User: The target is the core-binding domain of the tyrosine recombinase XerC from Brucella suis biovar 1.

Target sequence: ADLAAAREEWLKSLKTMRRLSDNTLIAYERDTRQFLQFLTGHLGEPPSLKEIGNLRIADLRSFLANRRNDGAGARTLGRGLAGVRSLLRHLE

Starting nanobody, numbered sequentially along the chain: ELQLVESGGGLVQAGGSLTVSCAASGDDIILYDLGWSRQAPGKERELVAEIDIGGKAKYADTVKGRFTISRDNAKNTLYLQMNSLKPEDTAMYYCAARSLLSDSRYFEHWGQGTQVTVSG

Structure prediction before any mutation:
């Protein structure tokens, strides 16, 4: 719940700053939603801000493997991670 | 565990060009900011160029306009294209990486280096 509110605040701040194209904002929304959906399955519950703060590189490897298994590997995985990194930096 | 191996170094004449490569294994470089550093004899190691996970490059003033850093995530490889080489570019060149989760600006993984020697 608190993470979902923080993500909406992050997206709102990006729109307010107007430094990103509409296509980039759409991608950031989609990619971070997929990331949080992955984490919910990975952790067995919706992730908290505390759990986000405790992420390890192995969690990101699992996310990449999950995206590749879903066929997302045909897309640029680096761009998907740019959105995730932006969210994580906003959350500190 | 990410491992980095440089190659492509050698002897080149002043004014010439050379590409050095860094092959990564043990992890995907997509998860890392990457960079090249160099160390000349008797001098401290200096950052030459870096490229973040989004592809944004930054360069030391001493190499701007002459060097180009690039990454190929599909091949798990980092490159440094060096043009208009000068004798002062002579150094051991090191590939380096920093996890996207790292709070530090310091690189955490380093290769063994490849020697670039510019004569003339």
């Amino acid at each position: 719940a608190d993470l979902a509110a923080a993500r909406e605040e992050w997206l709102k701040s990006l729109k307010t700053m107007r430094r990103l194209s509409d296509n980039t904002l759409i991608a950031y929304e989609r990619d971070t939603r997929q990331f949080l959906q992955f984490l919910t399955g990975h952790l067995g519950e919706p992730p908290s801000l505390k759990e986000i703060g405790n992420l390890r590189i192995a969690d990101l490897r699992s996310f990449l493997a999950n995206r590749r298994n879903d066929g997302a590997g045909a897309r640029t995985l680096g761009r998907g991670l740019a959105g995730v990194r932006s969210l994580l930096r906003h959350l500190e | 565990e990410l491992q980095l191996v440089e190659s492509g170094g050698g002897l080149v004449q002043a004014g010439g060009s050379l590409t050095v490569s860094c092959a990564a294994s043990g992890d995907d470089i997509i998860l890392y900011d990457l960079g090249w550093s160099r160390q000349a004899p008797g001098k401290e190691r200096e950052l030459v160029a870096e490229i973040d996970i989004g592809g944004k490059a930054k360069y030391a003033d001493t190499v701007k306009g002459r060097f180009t850093i690039s990454r190929d995530n599909a091949k798990n490889t980092l490159y440094l294209q060096m043009n208009s080489l000068k004798p002062e570019d002579t150094a051991m060149y090191y590939c380096a990486a920093r996890s996207l989760l790292s709070d530090s600006r310091y690189f955490e993984h380093w290769g063994q280096g490849t020697q670039v020697t510019v004569s003339g």

Expert: Every structure described here, and every gain, loss or lack of change, is a computational estimate rather than a measurement.

User: What does D33Q/L100I do to the nanobody?

Expert: Computed binding stays about level, so the parent sequence is kept. In CDR1, Gln33 replaces the salt bridge from Asp33 to target Arg85 with a hydrogen bond. In CDR3, Ile100 still meets target Leu60 and Leu81, and adds packing and a backbone hydrogen bond with Arg85, while binder Ile53 loses touch with that arginine. The gains and losses may cancel.

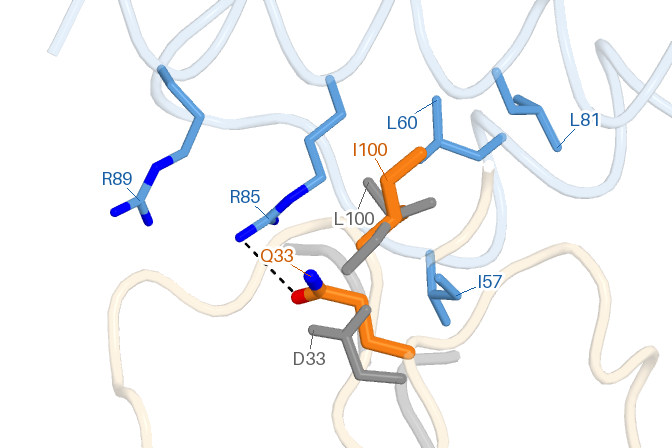
D33Q/L100I is shown with old side chains in gray, new ones in orange and target residues, including Leu60, Leu81 and Arg85, in blue. These views use one predicted model apiece and draw its polar contacts as dashes; the text counts only contacts that most of the models share.

User: What about L101D, in CDR3?

Expert: It is predicted to weaken binding sharply and is dropped. Binder Leu101 rests against target Arg56, Ile57 and Leu60, whereas the aspartate design cannot be placed reliably. A likely reason is the cost of pulling a charge out of water and setting it beside hydrophobic side chains.

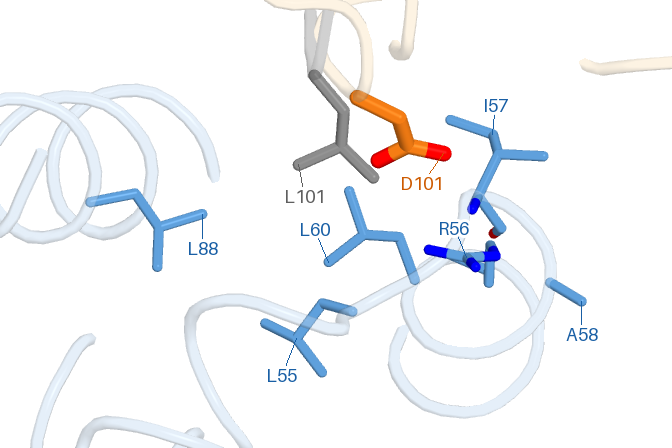
L101D is overlaid on the parent's pose, near target Arg56, Ile57 and Leu60.

User: How does I53V fare?

Expert: It is computed to be neutral, and Ile53 stays. This CDR2 residue contacts target Leu81 and Arg85, while the shorter valine contacts Leu81 and Ala82. Either branched hydrophobic side chain seems able to cover this part of the helix.

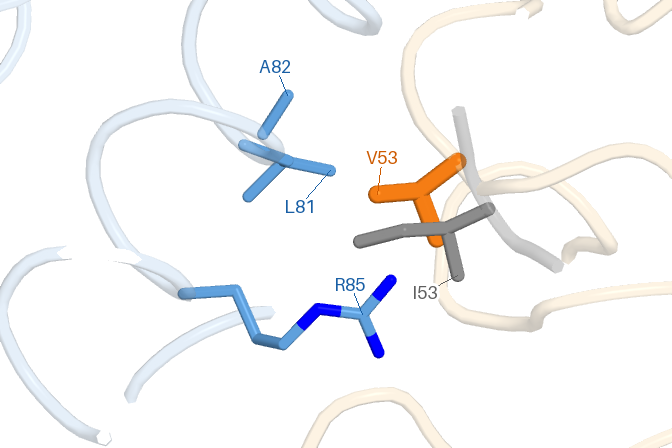
I53V appears beside target Leu81, Ala82 and Arg85.

User: And L101K?

Expert: This design comes out behind in the prediction and is set aside. The leucine's contacts with target Arg56, Ile57 and Leu60 give way to an uncertain binding arrangement. Lysine costs less than aspartate did, but with both charges unfavorable, the position appears to need a nonpolar side chain.

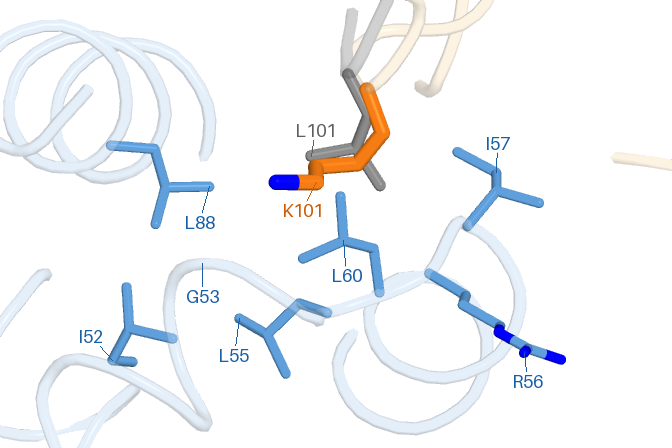
L101K is shown with target residues including Leu55, Arg56, Ile57 and Leu60.

User: What happens next door with L100K?

Expert: Computed binding goes down steeply, so the swap is rejected. Binder Leu100 lies against target Leu60 and Leu81, and no dependable pose emerges with lysine. Its positive charge probably suits neither those leucines nor the target's nearby Arg85.

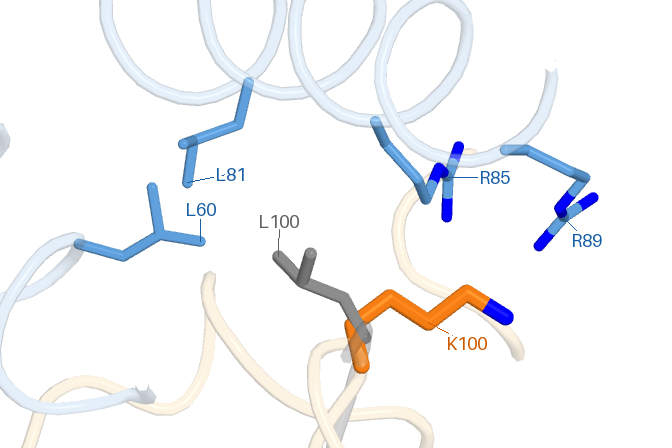
L100K is drawn among target Leu60, Leu81, Arg85 and Arg89.

User: What is the effect of Y32N, in CDR1?

Expert: Predicted binding is essentially unchanged, and the parent sequence stands. Binder Tyr32 only grazes target Ile57, and asparagine makes no lasting contact, so there seems to be little to lose by removing the ring.

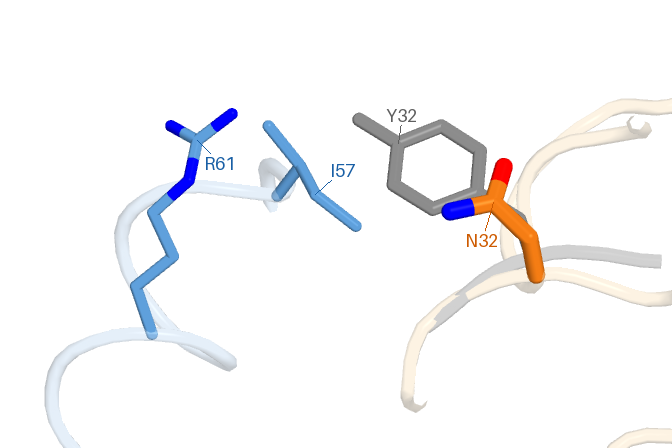
Y32N is shown near target Ile57 and Arg61.

User: How about D27N/D52Y?

Expert: The pair comes out even in the prediction and is not kept. In CDR1, Asp27 packs against target Arg61 and forms a salt bridge with it, while Asn27 merely brushes Ile57 and Arg61. Position 52, in CDR2, has no consistent contact before or after. Packing on target Arg85 passes from binder Ile53 to Leu100, and binder Arg98 nears the similarly charged target Arg89. The Arg61 salt bridge looks dispensable, at least in this combination.

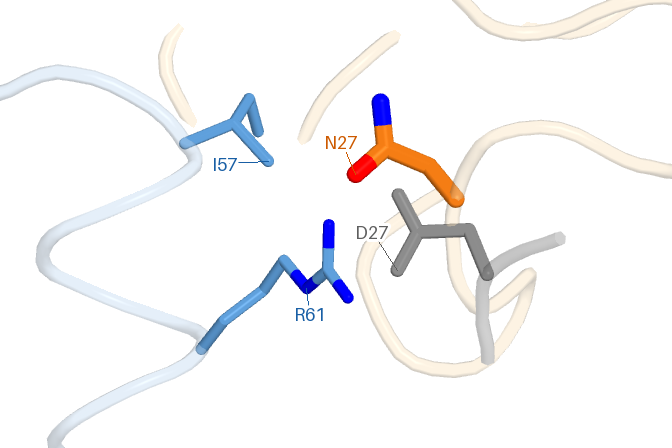
D27N appears with target Ile57 and Arg61.

User: What does L100I do by itself?

Expert: Computed binding holds steady, leaving the parent sequence in place. Isoleucine retains the contact with target Leu60 and exchanges Leu81 for Arg85. The two isomers offer similar hydrophobic bulk, which may explain the tie.

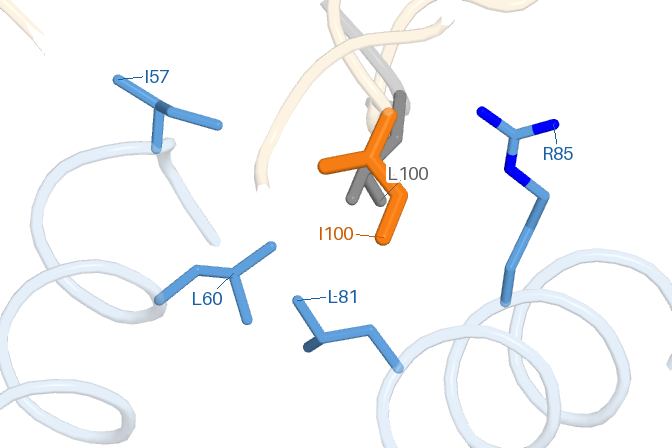
L100I is shown against target Leu60, Leu81 and Arg85.

User: And D28E, in CDR1?

Expert: This swap is computed to be favorable and enters the parent sequence. Both Asp28 and Glu28 form a salt bridge with target Arg68, and binder Leu100 now also packs against target Arg85. Glutamate's extra methylene may let the charges pair while the rest of the binder settles more comfortably, though the contacts alone do not establish that.

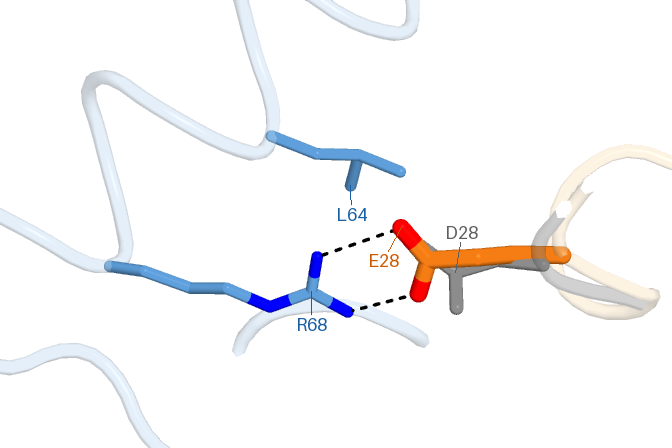
D28E is drawn beside target Leu64 and Arg68.

User: With Glu28 in place, how does L100I compare?

Expert: It is again neutral in the prediction and is not adopted. Isoleucine preserves the packing and backbone hydrogen bond with target Arg85, but touches Leu81 instead of Leu60. Binder Arg98 also approaches target Arg89, a possible repulsion. Contacts seem to be rearranged with no net benefit.

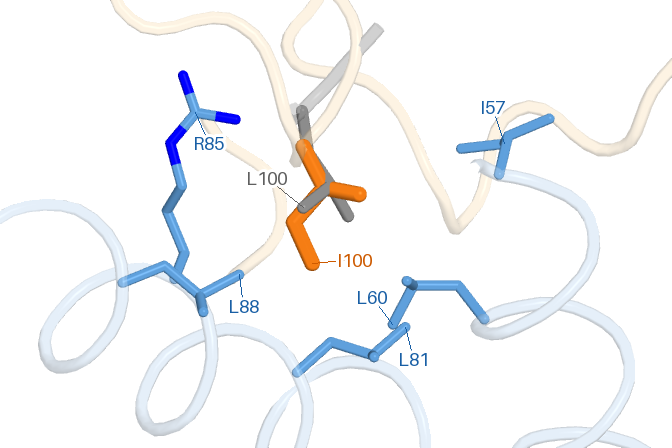
L100I appears among target Leu60, Leu81, Arg85 and Leu88.

User: What about L100I/D103T?

Expert: Together they are predicted to strengthen binding, and both join the parent sequence. In CDR3, Asp103 only skims target Glu92, whereas Thr103 packs against it. Ile100 adds target Leu81 to the existing Leu60 and Arg85 contacts. Binder Ile30 gains target Leu64, although binder Arg98 again lies near target Arg89.

Since L100I alone is neutral in the same parent, the difference points to D103T, by itself or in concert with Ile100. Removing a negative charge beside a glutamate plausibly relieves repulsion.

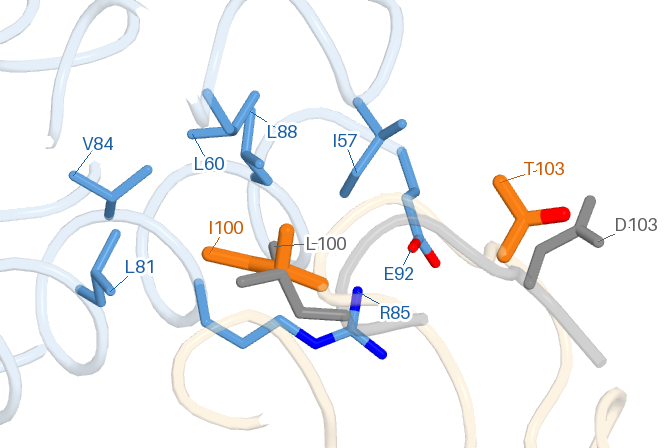
L100I/D103T is shown with target Leu60, Leu81, Arg85 and Glu92.

User: How does I30E turn out?

Expert: It comes out far behind in the prediction, so Ile30 stays. This CDR1 isoleucine nestles among target Leu64, Leu77, Gly78 and Leu81. Glutamate keeps only Leu64 and forms a salt bridge with target Arg68, while binder Ile100 loses target Leu60. Binder Arg98 moves away from target Arg85, but the improved charge arrangement apparently cannot repay the lost hydrophobic packing.

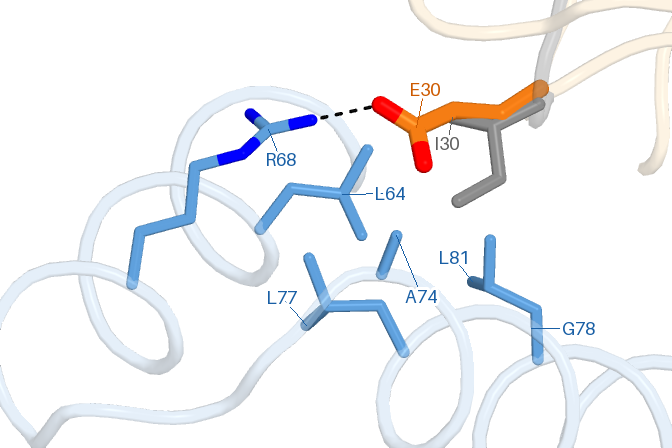
I30E is drawn with target Leu64, Arg68, Leu77, Gly78 and Leu81.

User: What does S99G do in CDR3?

Expert: Computed binding goes down, and serine is retained. Ser99 lightly touches target Ile57 and Arg85. Glycine gains a backbone hydrogen bond to Arg85, but binder Ile30, Leu31 and Leu101 lose their respective contacts with target Leu64, Leu60 and Ile57. Glycine's flexibility may alter the loop and unsettle the surrounding packing.

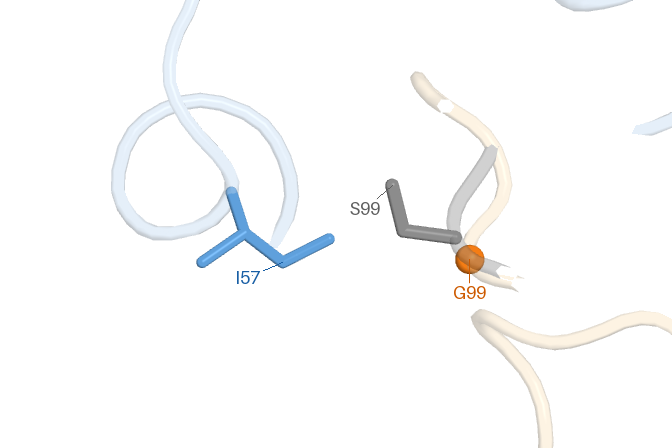
S99G appears next to target Ile57.

User: And S99W/T103R?

Expert: The pair is computed to be strongly unfavorable and is discarded. Trp99 presses against target Arg56 and Ile57, where serine made little contact, while Arg103 gives up threonine's contact with target Glu92 despite their opposite charges. Binder Leu101 shifts from target Leu55 to Leu88, and binder Arg98 leaves target Arg85 and Arg89. The bulky ring may displace the loop, but the effects of the two swaps cannot be separated.

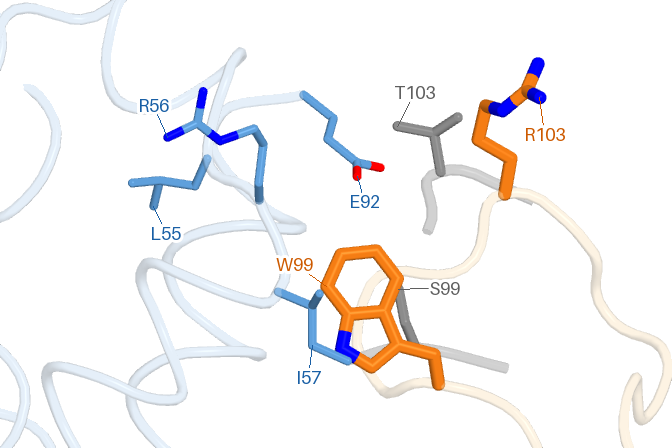
S99W/T103R is shown with target Leu55, Arg56, Ile57 and Glu92.

User: What happens with D33M?

Expert: Computed binding goes up, and Met33 becomes part of the parent sequence. The salt bridge to target Arg85 is replaced by packing against that same residue. Binder Leu31 gains target Arg61 and binder Ile53 gains target Ala82. Binder Arg98 also draws away from target Arg89, though Leu101 loses target Ile57.

Arginine has a hydrocarbon stretch as well as a charged tip. Flexible methionine may lie along it without the cost of shedding water that aspartate or glutamine would pay.

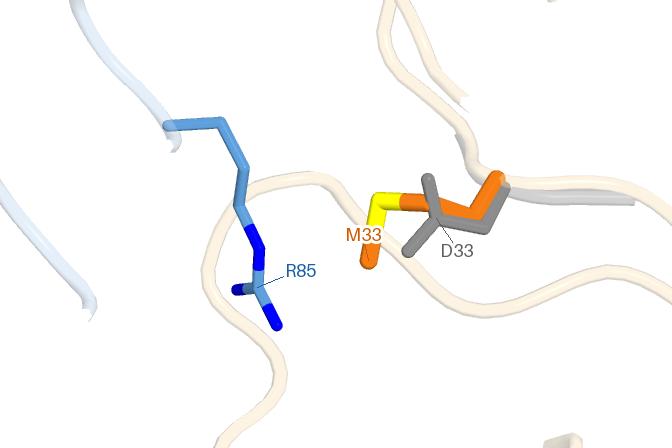
D33M is drawn beside target Arg85.

User: How does S99L compare?

Expert: It is predicted to weaken binding greatly and is not carried forward. Leucine makes fuller contact with target Ile57 than serine does, but binder Ile30 loses target Leu64, binder Leu31 loses target Leu81, and the backbone hydrogen bond from Ile100 to target Arg85 disappears. As the tryptophan design also suggests, bulk here may push other residues out of position.

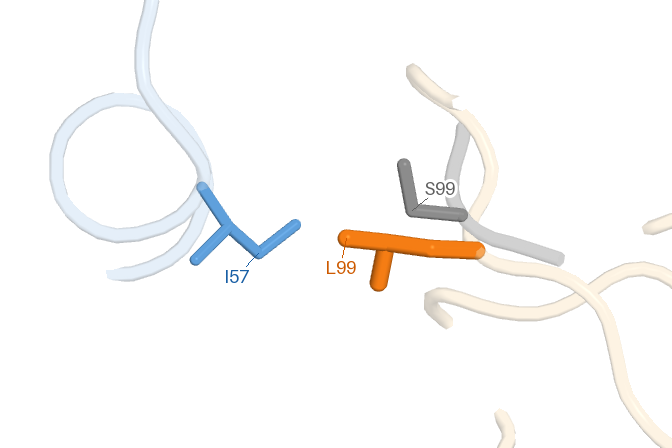
S99L appears alongside target Ile57.

User: What about D27Y/Y32L?

Expert: This design is computed to be unfavorable, so the parent sequence stands. Tyr27 trades the salt bridge with target Arg61 for packing on Ile57, and Leu32 loses tyrosine's faint contact with Ile57. Binder Glu28 switches its salt bridge from target Arg68 to Arg61, while binder Leu31 loses target Ile57 and Arg61. That rearrangement of CDR1 may be the cost, although neither swap is tested alone.

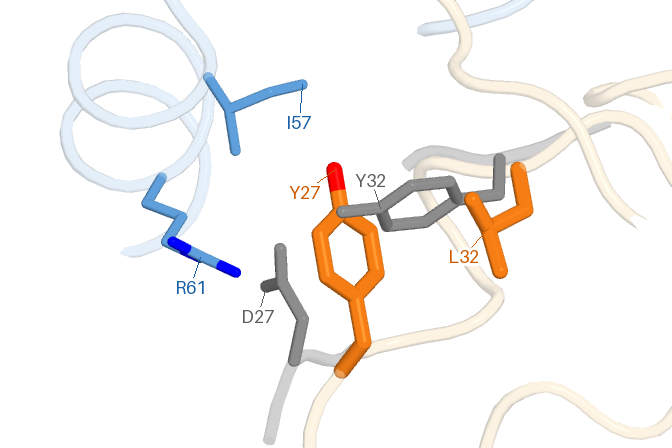
D27Y/Y32L is shown near target Ile57 and Arg61.

User: And M33Y/I100T?

Expert: Computed binding goes down by a wide margin, and neither swap is kept. In the parent, both positions pack against target Arg85, and Ile100 also covers target Leu60 and Leu81. The new design has no trustworthy pose to compare. Threonine may be too small and polar, tyrosine too bulky, or both.

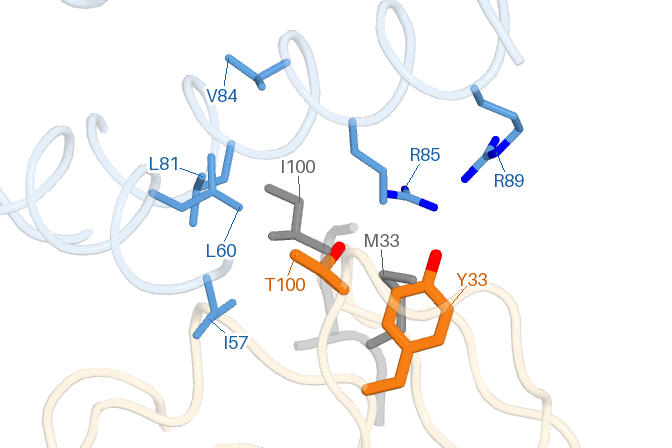
M33Y/I100T is drawn with target residues including Leu60, Leu81 and Arg85.

User: Which design is best overall, and what does this target want from a binder?

Expert: The design carrying D28E/D33M/L100I/D103T comes out far ahead of the start in the prediction, with a confidently modelled interface.

Its sequence is: ELQLVESGGGLVQAGGSLTVSCAASGDEIILYMLGWSRQAPGKERELVAEIDIGGKAKYADTVKGRFTISRDNAKNTLYLQMNSLKPEDTAMYYCAARSILSTSRYFEHWGQGTQVTVSG

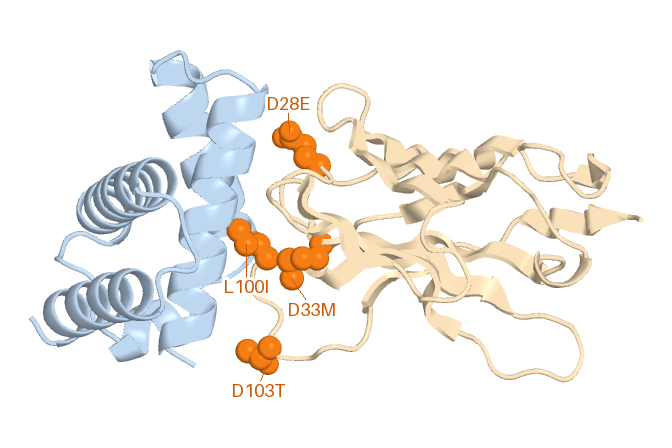
The whole complex is shown with the target in pale blue, the binder in pale orange and the side chains of D28E/D33M/L100I/D103T as orange spheres.

The predictions favor a hydrophobic center. Binder Ile30, Leu31, Ile100 and Leu101 cover the target surface formed by Ile57, Leu60, Leu64, Leu77 and Leu81, with Ile53 alongside. Leucine and isoleucine perform similarly at position 100, as do isoleucine and valine at 53. Target Arg85 is best served by packing from Met33, Ile53 and Ile100, with backbone hydrogen bonds from Ile100 and Ser102.

Around that center, they favor glutamate at 28 to pair with target Arg68, uncharged threonine at 103 beside target Glu92, and a small serine at 99. Binder Asp27 pairs with target Arg61 but appears less essential.

They argue against charge at binder positions 30, 100 and 101, against glycine or bulky side chains at 99, and against the combinations D27Y/Y32L and M33Y/I100T. A new salt bridge or hydrogen bond is not expected to help when it comes at the expense of the central hydrophobic packing.